# Changes to a nanobody against a bacterial peroxiredoxin

The starting design is a 117-residue nanobody (VHH) that has no reliably predicted position on its target, a bacterial peroxiredoxin. The target sequence may represent a single domain of the protein.

Target sequence: MRKKKIIDGNKVSLQGIIVPADWDHKGNVVAYTLSTFDEKEYRIDPESENPSVVKFIGEKVFINGILIKKEHKSYLFVDTIWSF

Starting design: QVQLVESGGGLVQAGGSLRLSCAASGIKDDVLMTAWYRQDPGKQRALVARILNDYLTYYDDSVKGRFTISRDNAKNTVHLQMNSLKPEDTAVYYCNAFDRREIRSYWGQGTQVTVSS

Backbone model:
Amino acid sequence: MRKKKIIDGNKVSLQGIIVPADWDHKGNVVAYTLSTFDEKEYRIDPESENPSVVKFIGEKVFINGILIKKEHKSYLFVDTIWSF
Amino acid sequence: QVQLVESGGGLVQAGGSLRLSCAASGIKDDVLMTAWYRQDPGKQRALVARILNDYLTYYDDSVKGRFTISRDNAKNTVHLQMNSLKPEDTAVYYCNAFDRREIRSYWGQGTQVTVSS
């Protein structure tokens, strides 16, 4: 039986807007990025278990999360998210 | 039904300017984001510029200071002002609009921009 794991990585607090980053051939969004106000982009880790990421698309958000490196790329694992 | 129509492409000399336009219909009030992508032969589409809610912009580093994205709410159109054009800017440019209600994007058919040296 598998329990939720603690995600190892650097804890971060970020502000920005969640935007679509990738699409399938039908135009459905399959990946998202947090675009920060200082013009940095953080790909959202698809393993984030927070379904509210989708409902916040396009809104200004504050995110507490964890930066994870996978194969020389950084991903943002979303822990908490709220609009402001 | 959603329809995006690009216009404003063409042939221009290096150092010149073009203004691309994208008229959107069928997705009023739910379009949170529009963007311009470019596609080179044999490559995936790459983001050039994005505007959210009529004011929050993002630009690829290669076009900062030369390109400006803007939205005209009165005409429900988005524009890409392309100044100081270089031969490297030659590509097909596509308009993309994100429909929040459907959680999907729509694409235009593209407009060719050709910059000669």

Every structure and every effect on binding here is a computational prediction, and none is measured. Each round changes the parent sequence, meaning the best binder design so far, and is judged against it.

## Round 1: Leu32 to Gln and Arg50 to Leu

Changing Leu32 to Gln in CDR1 and Arg50 to Leu in CDR2 leaves the nanobody a weaker predicted binder. Neither version settles convincingly on the target, so contacts cannot explain the decline. Both changes are dropped.

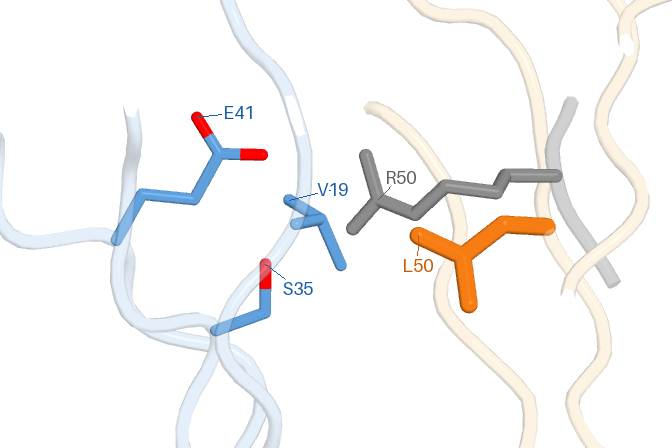
Arg50 to Leu near target Val19, Ser35 and Glu41, with the old side chain gray, the new one orange and target residues blue. In every panel, a dashed line is a polar contact in that particular model; the text goes by what most predictions agree on, which may be fewer bonds.

## Round 2: Phe98 to Tyr

For Phe98 to Tyr in CDR3, the computed verdict is unfavorable. The ring gains a hydroxyl, but without a dependable pose its surroundings are unknown. Phe98 stays.

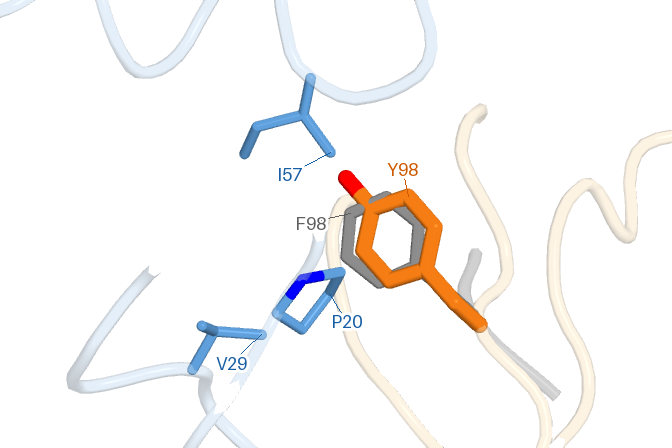
Phe98 to Tyr near target Pro20, Val29 and Ile57.

## Round 3: Arg50 to Ala and Ile103 to Phe

Taken together, Arg50 to Ala and Ile103 to Phe appear to disfavor modelled binding. CDR2 loses a charge and CDR3 gains a ring, but placement remains uncertain and neither change can be singled out. Neither is kept.

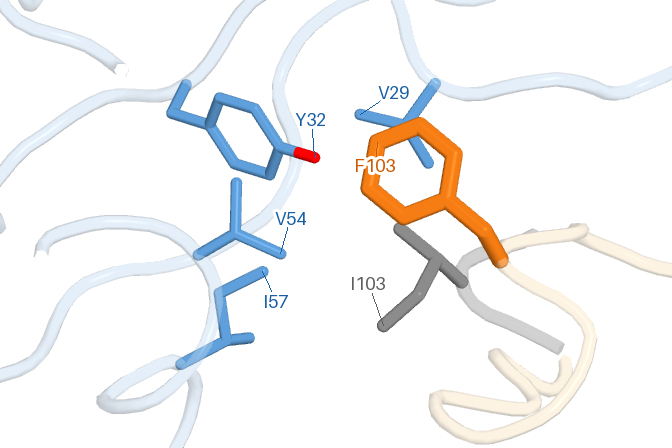
Ile103 to Phe near target Val29, Tyr32, Val54 and Ile57.

## Round 4: Phe98 to Pro and Arg104 to Ser

Phe98 to Pro and Arg104 to Ser, both in CDR3, give a binder expected to be weaker. There is still no trustworthy interface to interpret, and the starting design remains the parent sequence.

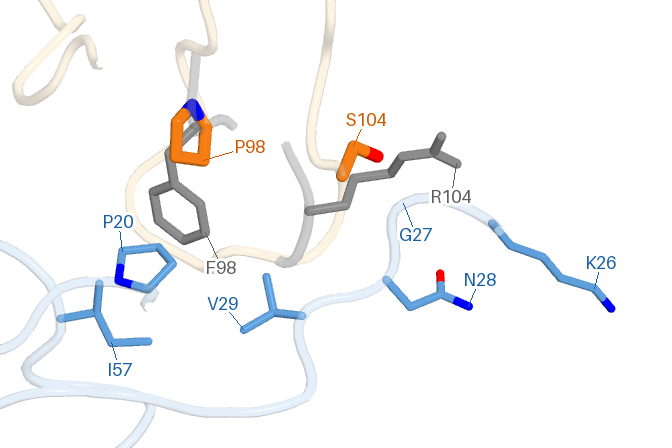
Phe98 to Pro and Arg104 to Ser near target Pro20, Lys26, Gly27 and Val29.

## Round 5: Leu52 to Thr and Leu56 to Tyr

For Leu52 to Thr and Leu56 to Tyr in CDR2, the predicted verdict is strongly favorable. The nanobody now adopts a credible pose. Its Tyr56 rests against target Ile17, Phe37 and Lys60, while its Thr52 only grazes target Ile17.

An aromatic ring suits a patch made of two hydrophobic side chains and a lysine's long carbon stem. This suggests Tyr56 contributes more, although neither change is tested alone. Both enter the parent sequence.

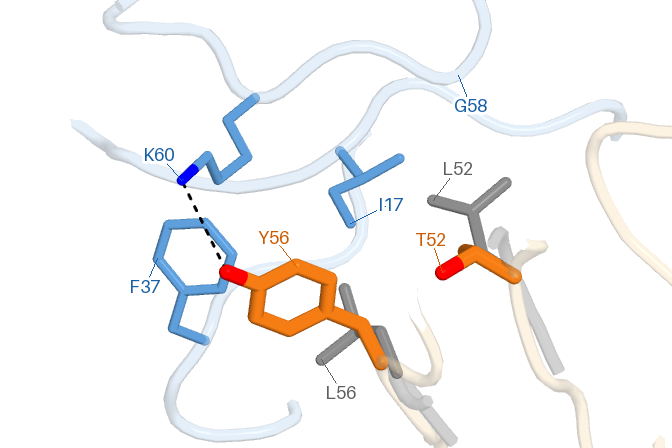
Leu52 to Thr and Leu56 to Tyr near target Ile17, Phe37 and Lys60.

## Round 6: Arg50 to Ile

On its own, Arg50 to Ile appears to disfavor predicted binding heavily. The arginine lies against target Val19 and forms a salt bridge with target Glu41. Isoleucine has neither its reach nor its charge, which may be why the variant loses its defined pose. Arg50 stays.

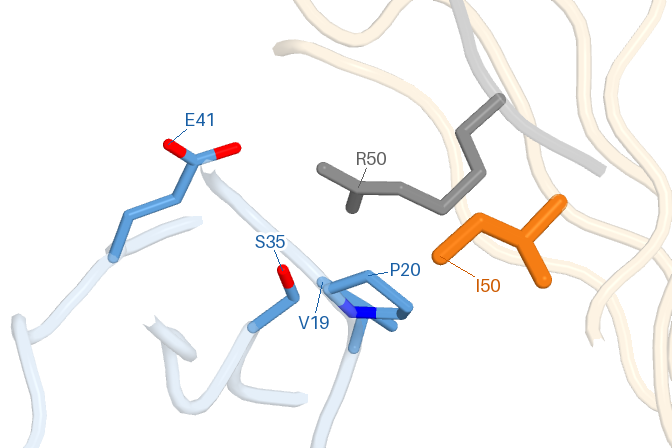
Arg50 to Ile near target Val19, Pro20, Ser35 and Glu41.

## Round 7: Tyr58 to Lys

Tyr58 to Lys in CDR2 makes the nanobody a stronger predicted binder. Like the tyrosine, the lysine touches target Glu39 and Glu41, but it adds a hydrogen bond to the Glu39 backbone. The backbone of binder Tyr59 also gains a hydrogen bond to that residue. A flexible, positive side chain plausibly suits this acidic patch better than a ring, and Lys58 is carried forward.

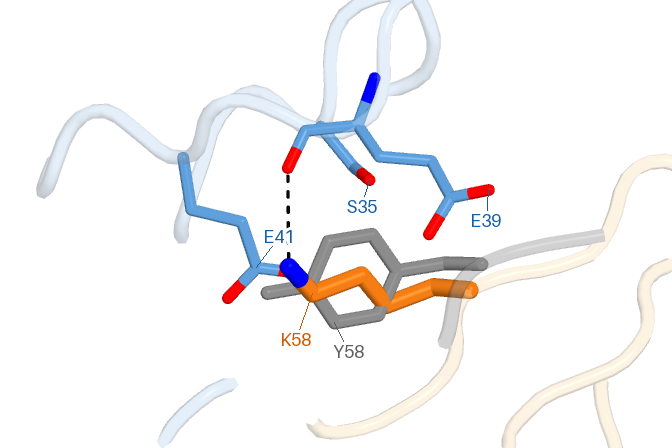
Tyr58 to Lys near target Ser35, Glu39 and Glu41.

## Round 8: Phe98 to His and Ser105 to Met

For Phe98 to His with Ser105 to Met, the computed verdict is unfavorable. His98 keeps the phenylalanine's contacts with target Pro20 and Val29 but trades target Ile57 for packing and a hydrogen bond with target Tyr32. Met105 adds nonpolar contact but loses the serine's hydrogen bond to target Trp23.

Elsewhere, the salt bridge to target Glu41 passes from binder Arg50 to Lys58, which lets go of target Glu39. Binder Asp61 also comes near the like-charged Glu39. Any of these shifts could contribute, and both changes are dropped.

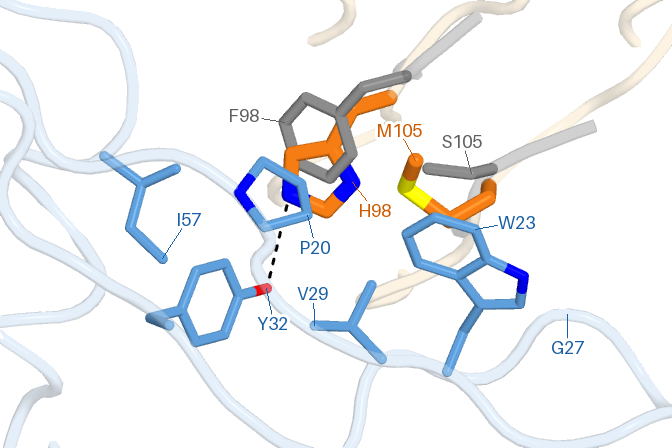
Phe98 to His and Ser105 to Met near target Pro20, Trp23, Val29 and Tyr32.

## Round 9: Tyr56 to His and Arg104 to Trp

Together, Tyr56 to His and Arg104 to Trp appear to disfavor modelled binding severely. In the parent sequence, Tyr56 covers target Ile17, Phe37 and Lys60, while Arg104 touches target Gly27 and hydrogen-bonds to the backbone of target Lys26. The variant cannot be placed reliably, and either change could be responsible. Neither is kept.

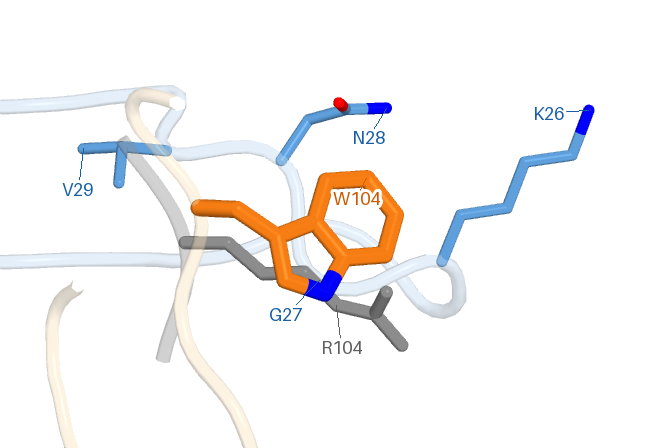
Arg104 to Trp near target Lys26, Gly27, Asn28 and Val29.

## Round 10: Ser105 to Met

Ser105 to Met alone leaves a weaker predicted binder. Methionine preserves the backbone hydrogen bond with target Gly27, still touches target Trp23, and reaches target Pro20 and Val29. However, the serine's hydrogen bond to Trp23 disappears, and the added packing apparently does not compensate. Ser105 stays.

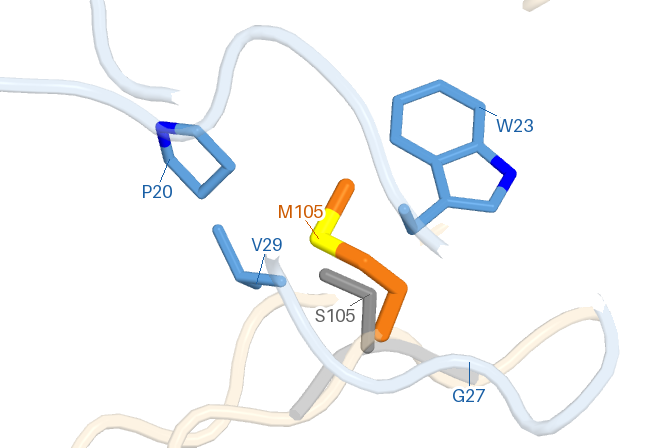
Ser105 to Met near target Pro20, Trp23, Gly27 and Val29.

## Round 11: Tyr56 to Gly and Arg100 to Pro

For Tyr56 to Gly and Arg100 to Pro, the predicted verdict is strongly unfavorable. Glycine removes the ring that covers the target's Phe37 patch. Proline constrains CDR3 and removes an arginine that forms a salt bridge with target Glu59 and a hydrogen bond to the backbone of target Ile57. Either loss might explain why no clear pose remains, and the parent sequence stands.

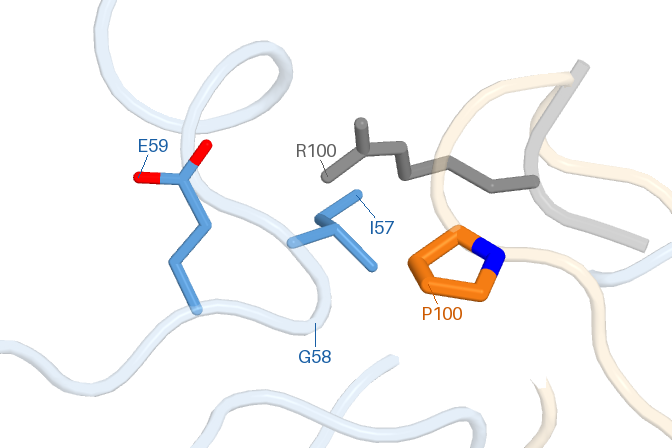
Arg100 to Pro near target Ile57, Gly58 and Glu59.

## Round 12: Arg104 to Lys

Taken on its own, Arg104 to Lys appears neutral for computed binding. Both residues hydrogen-bond to the backbone of target Lys26 and lie against target Gly27, so either long, positive side chain seems to serve. The parent sequence is unchanged.

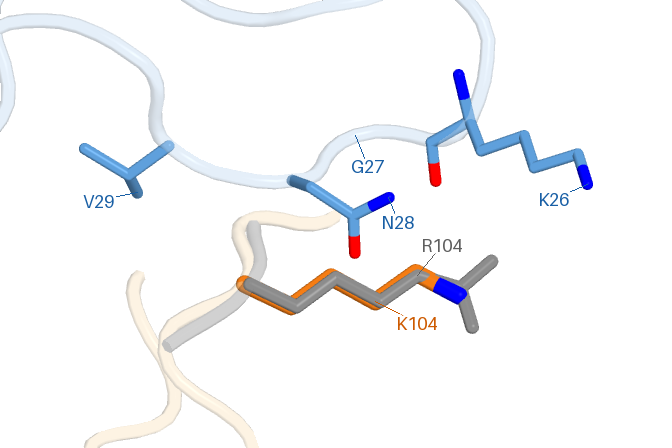
Arg104 to Lys near target Lys26, Gly27, Asn28 and Val29.

## Round 13: Arg50 to Tyr

Arg50 to Tyr yields a binder expected to be much weaker. Tyrosine keeps contact with target Val19 and hydrogen-bonds to target Ser35, but gives up the salt bridge to target Glu41. Binder Lys58 takes over that bridge and also bonds to Ser35, losing its hydrogen bond to target Glu39, which binder Asp61 now approaches.

Binder Met33 and Tyr56 lose contact with target Pro20 and Lys60, respectively. A replacement salt bridge seemingly cannot offset this wider disturbance, and Arg50 stays.

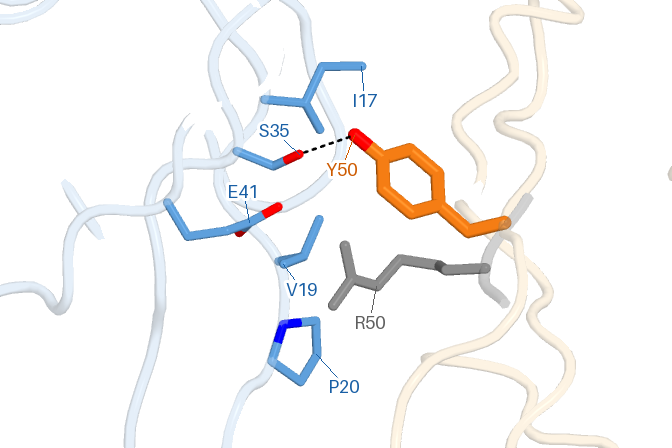
Arg50 to Tyr near target Val19, Pro20, Ser35 and Glu41.

## Round 14: Met33 to Ile and Arg104 to Lys

For Met33 to Ile in CDR1 with Arg104 to Lys, the modelled verdict is favorable. Lys104 reproduces the arginine's contacts and is neutral alone in round 12, which points to Ile33 as the likely source of the gain.

Isoleucine keeps the methionine's contact with target Val19 and loses the one with target Pro20, so contacts do not explain the improvement. A stiffer side chain may simply cost less to hold in place. Both changes are carried forward.

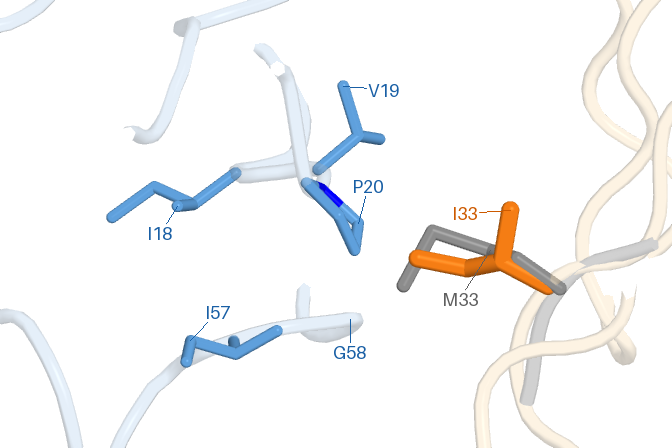
Met33 to Ile near target Ile18, Val19 and Pro20.

## Round 15: Ile103 to Asn

Ile103 to Asn leaves a binder predicted to be about equally good. The isoleucine's packing and backbone hydrogen bond with target Val29 give way to a hydrogen bond with target Tyr32. The exchange seems roughly even, and Ile103 stays.

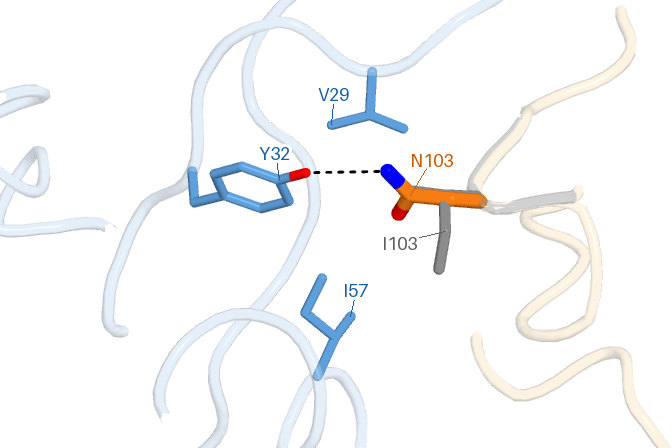
Ile103 to Asn near target Val29, Tyr32 and Ile57.

## Round 16: Ser105 to Met

In the updated parent sequence, Ser105 to Met appears to disfavor computed binding. It again exchanges the hydrogen bond to target Trp23 for contact with target Pro20 and Val29. Binder Lys104 also loses its bond to the backbone of target Lys26. The repeat suggests that a small polar residue fits best here, and serine is retained.

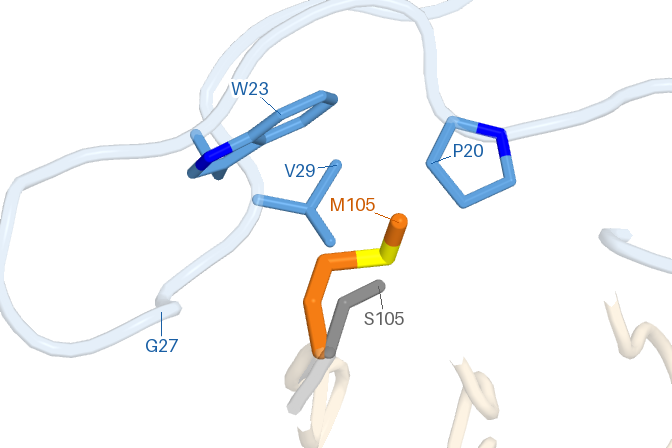
Ser105 to Met near target Pro20, Trp23, Gly27 and Val29.

## Round 17: Lys58 to Arg

For Lys58 to Arg, the predicted verdict is neutral. Arginine keeps the lysine's contacts with target Glu39 and forms a salt bridge with target Glu41. Meanwhile, binder Tyr59 loses its hydrogen bond to Glu39, and binder Thr52 leaves target Ile17. Gains and losses may cancel, and Lys58 stays.

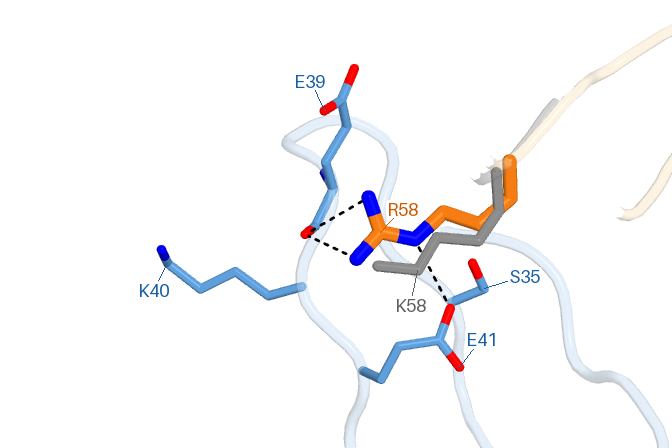
Lys58 to Arg near target Ser35, Glu39, Lys40 and Glu41.

## Round 18: Arg50 to Ala

By itself, Arg50 to Ala appears to disfavor modelled binding sharply. In this parent sequence, the arginine touches target Val19, hydrogen-bonds to target Ser35 and pairs with target Glu41. A methyl group cannot span these partners, which probably explains why the pose becomes uncertain. Arg50 is kept.

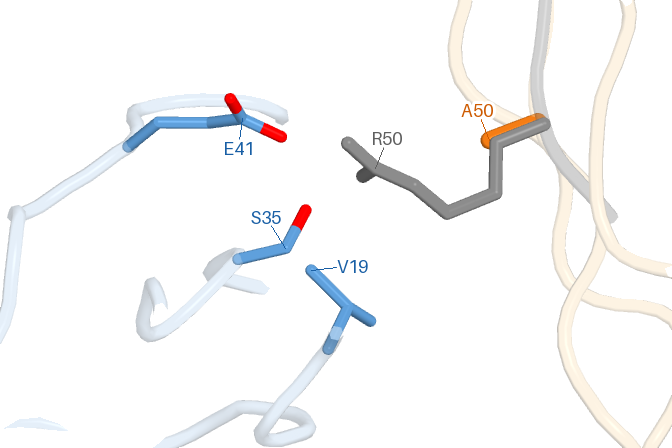
Arg50 to Ala, laid onto the earlier design's pose, near target Val19, Ser35 and Glu41.

## The resulting design

The best design comes from round 14 and carries Met33 to Ile, Leu52 to Thr, Leu56 to Tyr, Tyr58 to Lys and Arg104 to Lys. It is predicted to bind far better than the start, with moderate confidence in its interface.

Final design: QVQLVESGGGLVQAGGSLRLSCAASGIKDDVLITAWYRQDPGKQRALVARITNDYYTKYDDSVKGRFTISRDNAKNTVHLQMNSLKPEDTAVYYCNAFDRREIKSYWGQGTQVTVSS

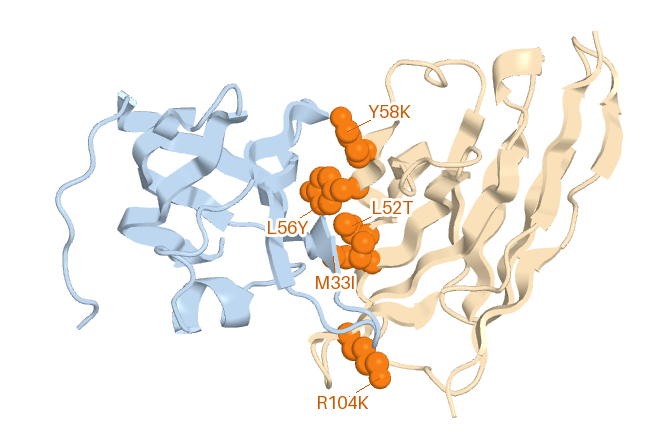
The final complex, with the target pale blue, the binder pale orange and side chains that differ from the start as orange spheres.

## What this target wants from a binder

In CDR2, the predictions favor positive residues facing target Glu39 and Glu41: arginine at 50 and lysine or arginine at 58, supported by a salt bridge from framework Lys64 to Glu39. They also favor Tyr56, introduced together with Thr52, over target Ile17, Phe37 and Lys60. In CDR1, isoleucine at 33 appears to suit target Val19.

In CDR3, the predictions favor Phe98 against target Pro20, Val29 and Ile57, and a small, hydrogen-bonding Ser105 at target Trp23, which framework Tyr37 and Trp107 also touch. Binder position 103 accepts isoleucine or asparagine, and 104 accepts arginine or lysine.

The predictions argue most clearly against replacing binder Arg50 or trading the hydrogen bond of Ser105 for methionine's bulk. Replacing binder Tyr56 also looks risky, although that evidence comes only from paired changes.